The target is an Lrp/AsnC family transcriptional regulator from a Chloroflexota bacterium.

Target sequence: MPTRRRRRRCSRADFNRRSRSWPDGSRWNGLRRVADYAYRSRMKAYMFINSMRGQSLALTRAIRGVGGVLSADAITGDYDIIASVEVRDLTELRTAMAGVQALDGVLKTTTCMVLSD

Starting nanobody, numbered sequentially along the chain: EVQLQASGGGLVQPGGSLRLSCAASGITSAISVTSWYRQAPGKQREVVATITKPGVPLYQDSVEGRFTISRDMAKNTVYLQMNSLKPEDTAVYFCNAKVVGPGITEYWGQGTQVTVSS

Backbone model:
């Protein structure tokens, strides 16, 4: 029997409420998420984005609404916005990247895959 | 597929107002981003304003505060309210919609002429 160590969690729904038991019956907080995991090997990436001058904050709000984007923040330095992306596969990654690139204030994006997770 | 019909252009004096409309038909629920572009004679086409599916607006600096992009979801229509018009705003205005999947498919409406002169 594998041991279950439990957890989680980001935000959301997931949770609302307390940990959820399996029907019978034993408690598997993290394993319910692990049972879904067969289709959810997550890929994580960061997108570094340059924006049109004066648009970083409005564009940051728009980027947060793109599917697959977990967070986005305006930053200092050579890039204007960093976004984190979590998706299931390369097709979903391309879709998230295209969703960001479709916003006309986005001038350049650089996407970096997370190598160890 | 998406079809776009732009309308509302015309001749107006400086300081005047116009409202452009972009009516979408076809598979409009797939539209992720709708934008207004404009092209003045001898210049490249440029984006003027954008509205995302959640409703976040973005504006070119030269029009912010004067132009407002909005939408009526029941009519599948995106509007550009243009106030305080200047001769520099004279251009053909085009509506654009983007459908996002692994790539981006763009759809363009016909241009509508806006002319600002005394």
């Amino acid at each position: 029997m594998p041991t279950r160590r439990r957890r989680r969690r980001c935000s959301r729904a997931d949770f609302n409420r307390r940990s959820r038991s399996w029907p019978d019956g034993s408690r598997w907080n993290g394993l319910r998420r692990v049972a879904d995991y067969a289709y959810r090997s997550r890929m994580k990436a960061y997108m570094f984005i340059n924006s049109m001058r004066g648009q970083s904050l409005a564009l940051t709000r728009a980027i947060r609404g793109v599917g697959g984007v977990l967070s986005a923040d305006a930053i200092t330095g050579d890039y204007d916005i960093i976004a984190s992306v979590e998706v299931r596969d390369l097709t979903e990654l391309r879709t998230a990247m295209a969703g960001v690139q479709a916003l006309d204030g986005v001038l350049k994006t650089t996407t970096c895959m997370v190598l160890s997770d | 597929e998406v079809q776009l019909q732009a309308s509302g252009g015309g001749l107006v004096q400086p300081g005047g107002s116009l409202r452009l409309s972009c009516a979408a038909s076809g598979i409009t629920s797939a539209i992720s981003v709708t934008s207004w572009y404009r092209q003045a004679p001898g210049k490249q086409r440029e984006v003027v304003a954008t509205i995302t599916k959640p409703g976040v607006p973005l504006y070119q600096d030269s029009v912010e505060g004067r132009f407002t992009i909005s939408r009526d979801m029941a009519k599948n229509t995106v509007y550009l309210q243009m106030n305080s018009l200047k001769p520099e705003d004279t251009a053909v205005y085009f509506c654009n919609a983007k459908v996002v999947g692994p790539g981006i498919t763009e759809y363009w409406g016909q241009g509508t002429q806006v002319t600002v002169s005394s």

All structures and binding outcomes here were predicted by computer, not measured.

## Mutant 1: L58P, Y59F, I104F

The combination of L58P, Y59F and I104F was predicted to reduce affinity greatly. In the starting binder, L58 in CDR2 lay against target A58 and L59, while the backbone of Y59 hydrogen-bonded to target Q55. In CDR3, I104 rested on target A98, Q101 and A102. The mutant could not be placed on the target with confidence. Proline may have distorted CDR2, or phenylalanine may have crowded the CDR3 contact, but the effects could not be separated. The starting sequence remained the working design.

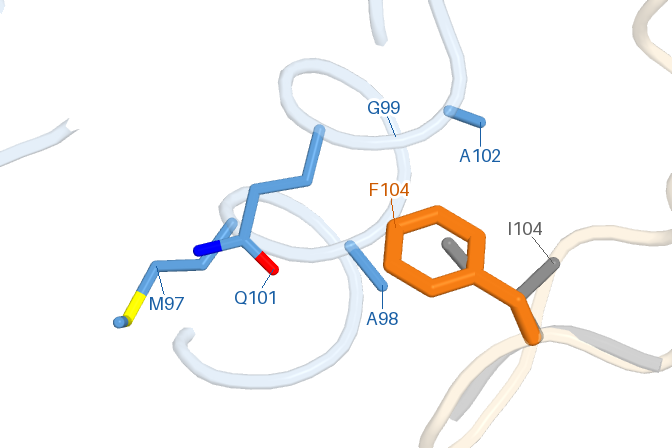
I104F overlaid on the earlier pose near target A98, Q101 and A102, with the old side chain gray, the new one orange and target residues blue. Throughout, dashed lines are the polar contacts of just the one model drawn; the text goes by what most predictions agree on, which may be fewer bonds.

## Mutant 2: P54R

The computed verdict on P54R was reduced binding. Binder P54, in CDR2, only grazed target G65, and the longer arginine packed against it. Binder V100 also gained contact with target T95. However, binder S35 and T50 lost their hydrogen bonds to target D104, and Y59 lost its backbone bond to target Q55. The added packing apparently did not make up for those losses, and the substitution was dropped.

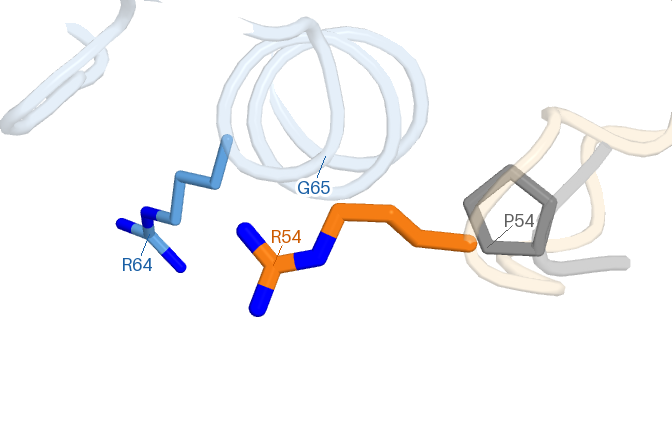
P54R beside target R64 and G65.

## Mutant 3: V56L, G101S, I104A

With V56L, G101S and I104A together, modelled binding worsened sharply. Binder V56 in CDR2 had sat against target A62, and the backbone of G101 in CDR3 had hydrogen-bonded to target T95. Shortening I104 to alanine removed most of the side chain that had covered target A98, Q101 and A102. That was a plausible cost, but with no reliable pose and three simultaneous changes, it remained a guess. None was kept.

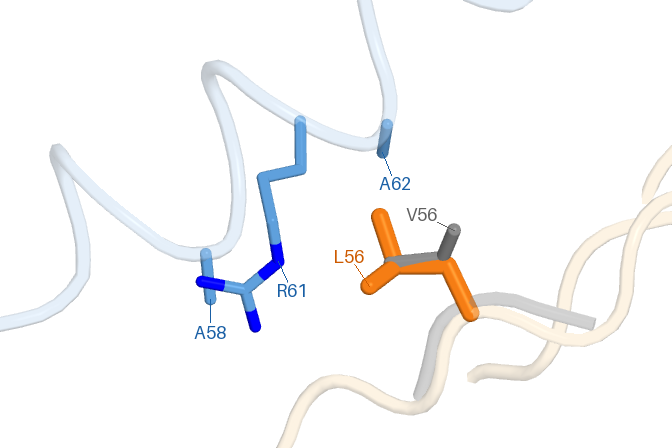
V56L overlaid on the earlier pose near target A58, R61 and A62.

## Mutant 4: Y59G

In the modelled complex, Y59G was a strongly affinity-reducing change. Binder Y59 had bonded to target Q55 through its backbone, which glycine retains, yet no dependable pose emerged. The contacts therefore did not explain the result, and the working design kept its tyrosine.

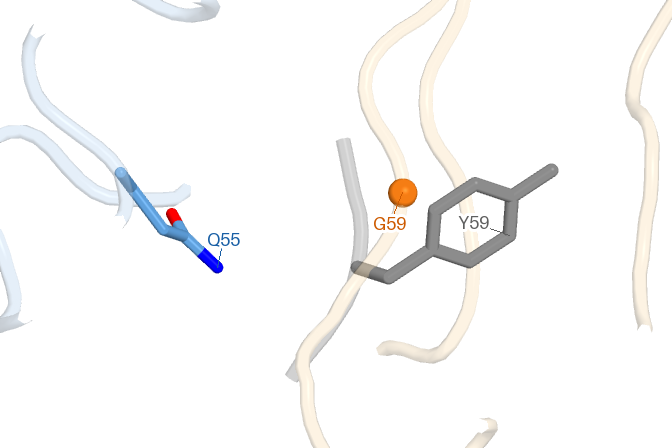
Y59G near target Q55.

## Mutant 5: T50S, P54R, P57L

The verdict on the CDR2 substitutions T50S, P54R and P57L was improved predicted binding. Binder S50 kept the hydrogen bond that threonine had made to target D104, offering a hydroxyl without the neighbouring methyl group. R54 again packed against target G65. L57 brushed target A58, whereas proline had made no consistent contact.

This time the arginine came without the loss of hydrogen bonds. Replacing two prolines may have let the loop settle differently, but no single substitution could be credited. All three were carried forward as the new working design.

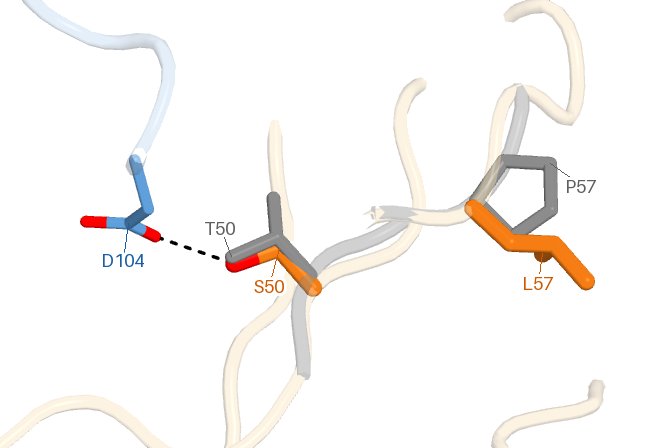
T50S and P57L, shown with target D104.

## Mutant 6: R54P

When R54P restored the original proline, predicted binding held. The binder's packing against target G65 shrank back to a light touch at no evident cost. This suggested that the previous gain came from T50S, P57L or both, and did not need the arginine. The working design nevertheless kept R54, since reverting brought no improvement.

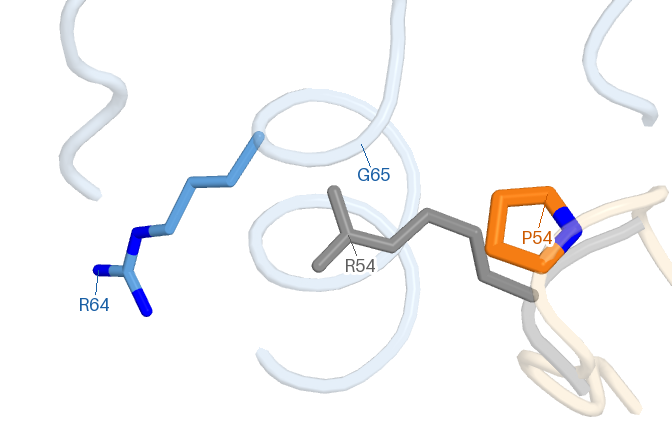
R54P beside target R64 and G65.

## Mutant 7: S50Y, T52G, P102I

The mutant carrying S50Y, T52G and P102I was predicted to lose a great deal of affinity. Binder S50 had hydrogen-bonded to target D104. The other two positions made only glancing contacts, T52 in CDR2 with target A62 and L103, and P102 in CDR3 with target T91, R94, T95 and A98. No convincing complex was found. Added bulk beside D104 or altered loop shapes could have been responsible, and the set was discarded.

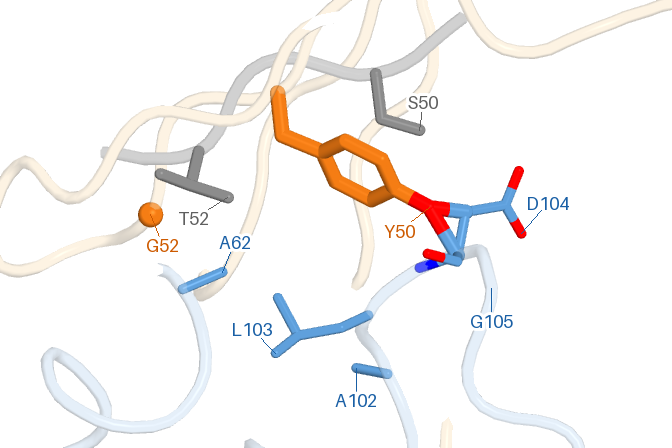
S50Y and T52G near target A62, L103 and D104.

## Mutant 8: G103M

The computed verdict on G103M was essentially unchanged binding. Binder G103, in CDR3, had just skimmed target A98, and methionine found no lasting contact at all. The backbone hydrogen bond from binder G101 to target T95 also disappeared, hinting that it was dispensable. A hydrophobic side chain gains little without a surface to bury against, and glycine stayed.

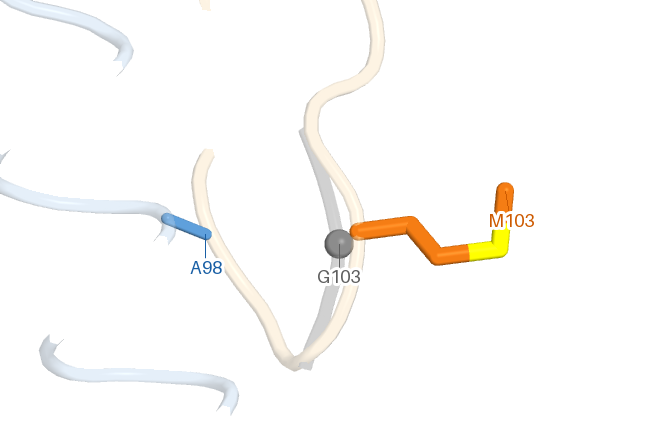
G103M near target A98.

## Mutant 9: V56Y

With V56Y, modelled binding stayed about level. In the working design, V56 lay against target R61 and A62, and tyrosine contacted the same residues. This spot on the target helix seemed open enough to accept a ring without rewarding it. Valine was retained.

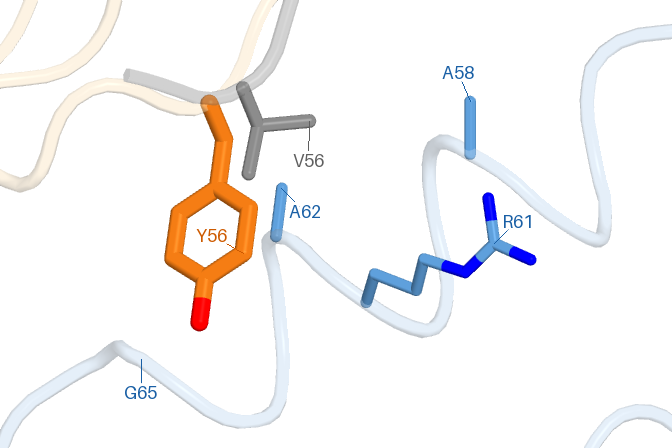
V56Y near target A58, R61, A62 and G65.

## Mutant 10: L58Y

For the binder in complex with the target, L58Y was predicted to cut affinity severely. Binder L58 had made a nonpolar contact with target A58 and L59, and with tyrosine there was no trustworthy pose. The site probably suited a compact aliphatic side chain better than a long, rigid ring with a polar tip. Leucine stayed.

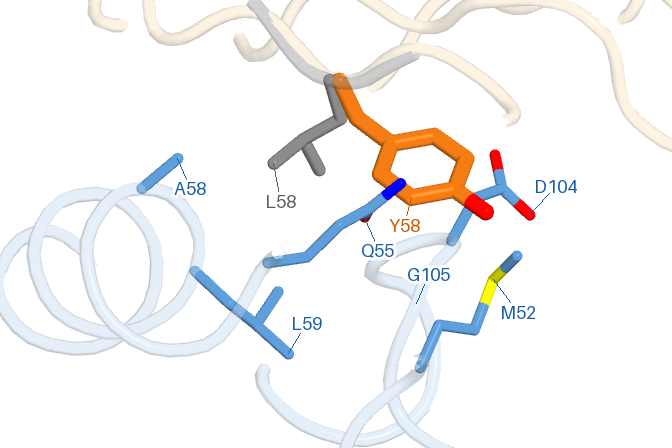
L58Y overlaid on the earlier pose near target M52, Q55, A58 and L59.

## Mutant 11: V100L

The verdict on V100L was greatly reduced predicted binding. Binder V100, in CDR3, had nestled against target A98 and G99, and the leucine mutant could not be reliably positioned. Alanine and glycine let a partner come very close to a helix backbone, so even one extra carbon and a different branch point may have spoiled the fit. The working design kept valine.

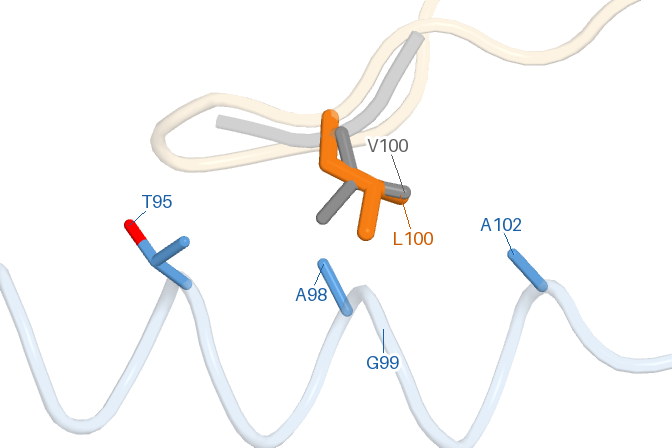
V100L near target T95, A98, G99 and A102.

## Mutant 12: S50Y

With S50Y alone, modelled binding worsened. Binder Y50 packed against target L103 and D104 and hydrogen-bonded to the backbone of D104, in place of the serine's bond. Meanwhile, binder S35 in CDR1 lost its own hydrogen bond to D104. The ring seemed to gain packing at the expense of the polar network around the aspartate, and it was not kept. The drop was smaller than in mutant 7, suggesting that T52G, P102I or both had added to that loss.

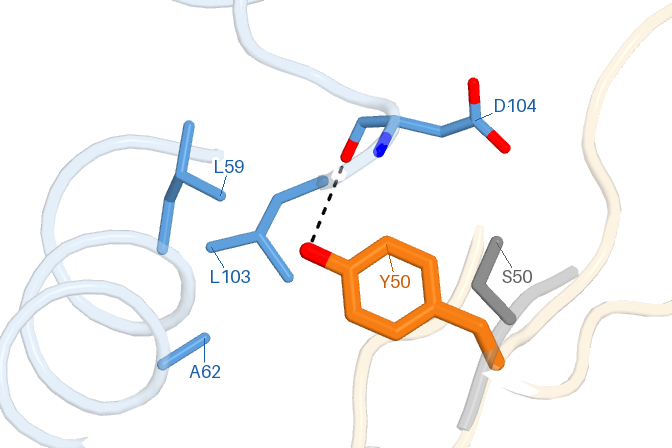
S50Y among target L59, A62, L103 and D104.

## Mutant 13: V56H, L58T, V100H

Together, V56H, L58T and V100H were a strongly affinity-reducing change in the prediction. They put more polar side chains where the binder had packed against target R61 and A62, A58 and L59, and A98 and G99, respectively. No credible pose resulted. The single substitutions pointed to positions 58 and 100 as the likelier causes, although this mutant could not confirm it. All three were dropped.

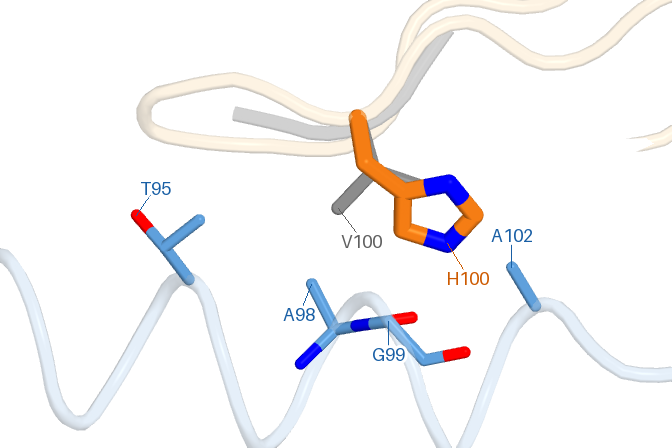
V100H overlaid on the earlier pose near target T95, A98, G99 and A102.

## Mutant 14: S35D, S50A, P102Q

The computed verdict on S35D, S50A and P102Q was much weaker binding. Binder S35 and S50 had both hydrogen-bonded to target D104, while P102 had only skirted the target helix around T95. Alanine removed one hydroxyl, and aspartate replaced the other with a negative charge that would be expected to repel D104. That could explain why no confident complex appeared, though P102Q could not be ruled out. The working design was unchanged.

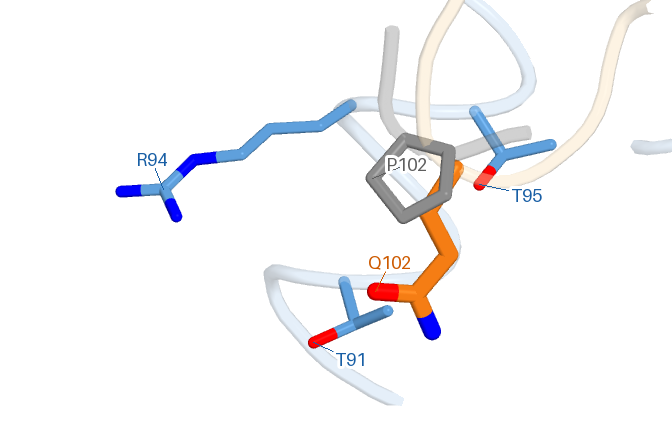
P102Q overlaid on the earlier pose near target T91, R94 and T95.

## Mutant 15: V56T

Under V56T, predicted binding held. Threonine, similar in shape to valine but more polar, kept the binder's contact with target A62 and gave up the one with R61. Like the tyrosine result, this suggested a tolerant position. Valine remained.

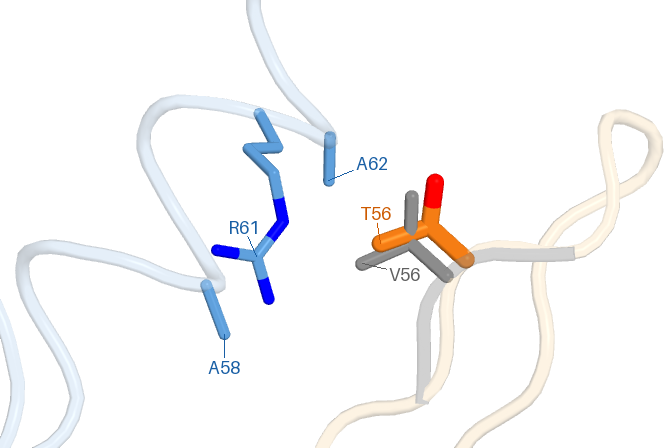
V56T near target A58, R61 and A62.

## Mutant 16: Y59G

Made in the current working design, Y59G was predicted to enhance affinity. Binder G59 kept the backbone hydrogen bond to target Q55, so that bond did not need the ring. The same substitution had been very damaging in the starting sequence, which lacked T50S, P54R and P57L. Glycine's flexibility may have helped only once CDR2 had been reshaped, although the contacts did not show how. This mutant became the working design.

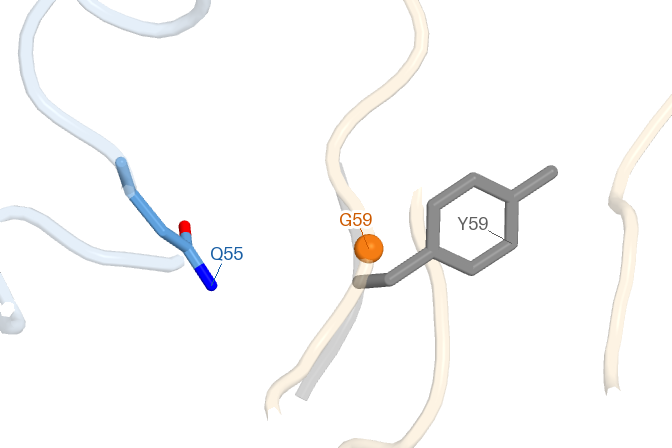
Y59G beside target Q55.

## Mutant 17: S50T

The verdict on S50T was a large fall in predicted binding. Binder S50 now both hydrogen-bonded to and packed against target D104, and restoring threonine left no reliable pose. Threonine had made that bond in the starting binder, so its extra methyl group may have been a problem specifically with the altered CDR2. Serine was kept.

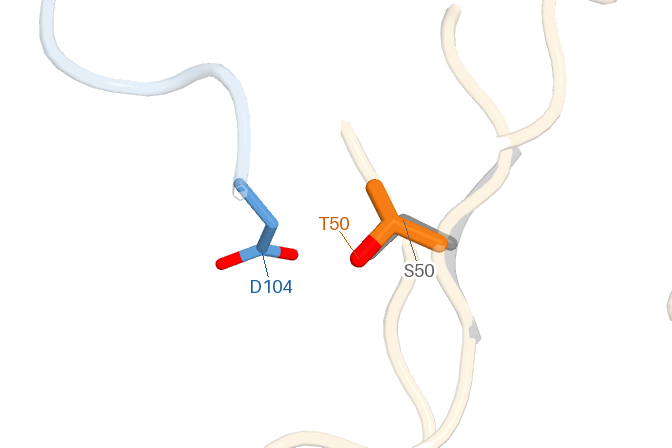
S50T overlaid on the earlier pose beside target D104.

## Mutant 18: G59L

With G59L, modelled binding worsened. Binder L59 still made the backbone hydrogen bond to target Q55, so the contacts offered no explanation. Since glycine had also outperformed tyrosine in this version of CDR2, the loop seemed to prefer having no side chain here. Glycine stayed.

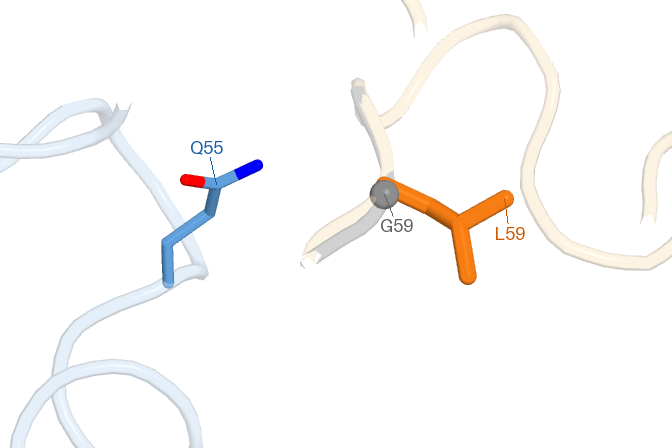
G59L beside target Q55.

## Mutant 19: G101S

In the modelled complex, G101S was roughly affinity-neutral. The binder lost its backbone hydrogen bond to target T95, and serine only grazed T95 and A98, while binder L58 gained contact with target A62. As with G103M, losing the T95 bond had little apparent cost. The substitution was not adopted.

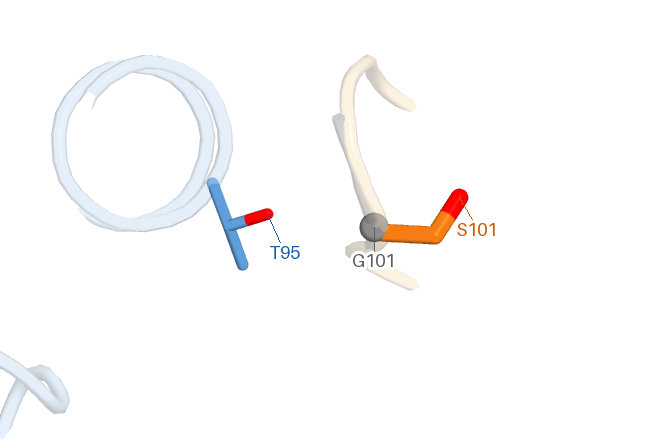
G101S near target T95.

## The final design

The best design overall was mutant 16, carrying T50S, P54R, P57L and Y59G, all in CDR2. It was predicted to bind far better than the starting nanobody, though its interface was modelled with only moderate confidence.

Final sequence: EVQLQASGGGLVQPGGSLRLSCAASGITSAISVTSWYRQAPGKQREVVASITKRGVLLGQDSVEGRFTISRDMAKNTVYLQMNSLKPEDTAVYFCNAKVVGPGITEYWGQGTQVTVSS

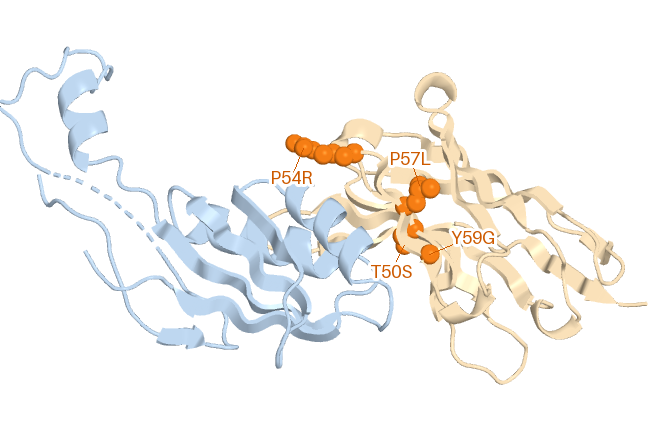
The whole final complex, with the target pale blue, the binder pale orange and side chains that differ from the start as orange spheres.

## What the predictions favored

The predictions favored a polar cradle for target D104, with hydrogen bonds from binder S35, S50 and framework Y37, a salt bridge from K98, and packing from V47. Position 50 did best as a small serine in the remodelled CDR2. Extra bulk there was unfavorable, and a negative charge nearby was suspect.

Against the target helices, they favored closely fitting aliphatic side chains on the binder: L58 on target A58 and L59, V100 on A98 and G99, and I104 on A98, Q101 and A102. Enlarging L58 or V100 was very costly, while I104 was changed only alongside other residues.

Target Q55 was held by the backbone of binder position 59 and by framework Q60, which also packed against target M52. Glycine was preferred at 59, but only with the other CDR2 substitutions in place. Binder positions 54, 56, 101 and 103 each tolerated some change in the later designs without benefit. The main things to avoid were crowding the close nonpolar contacts, disturbing the partners of D104, and assuming that a substitution would behave alike in every background.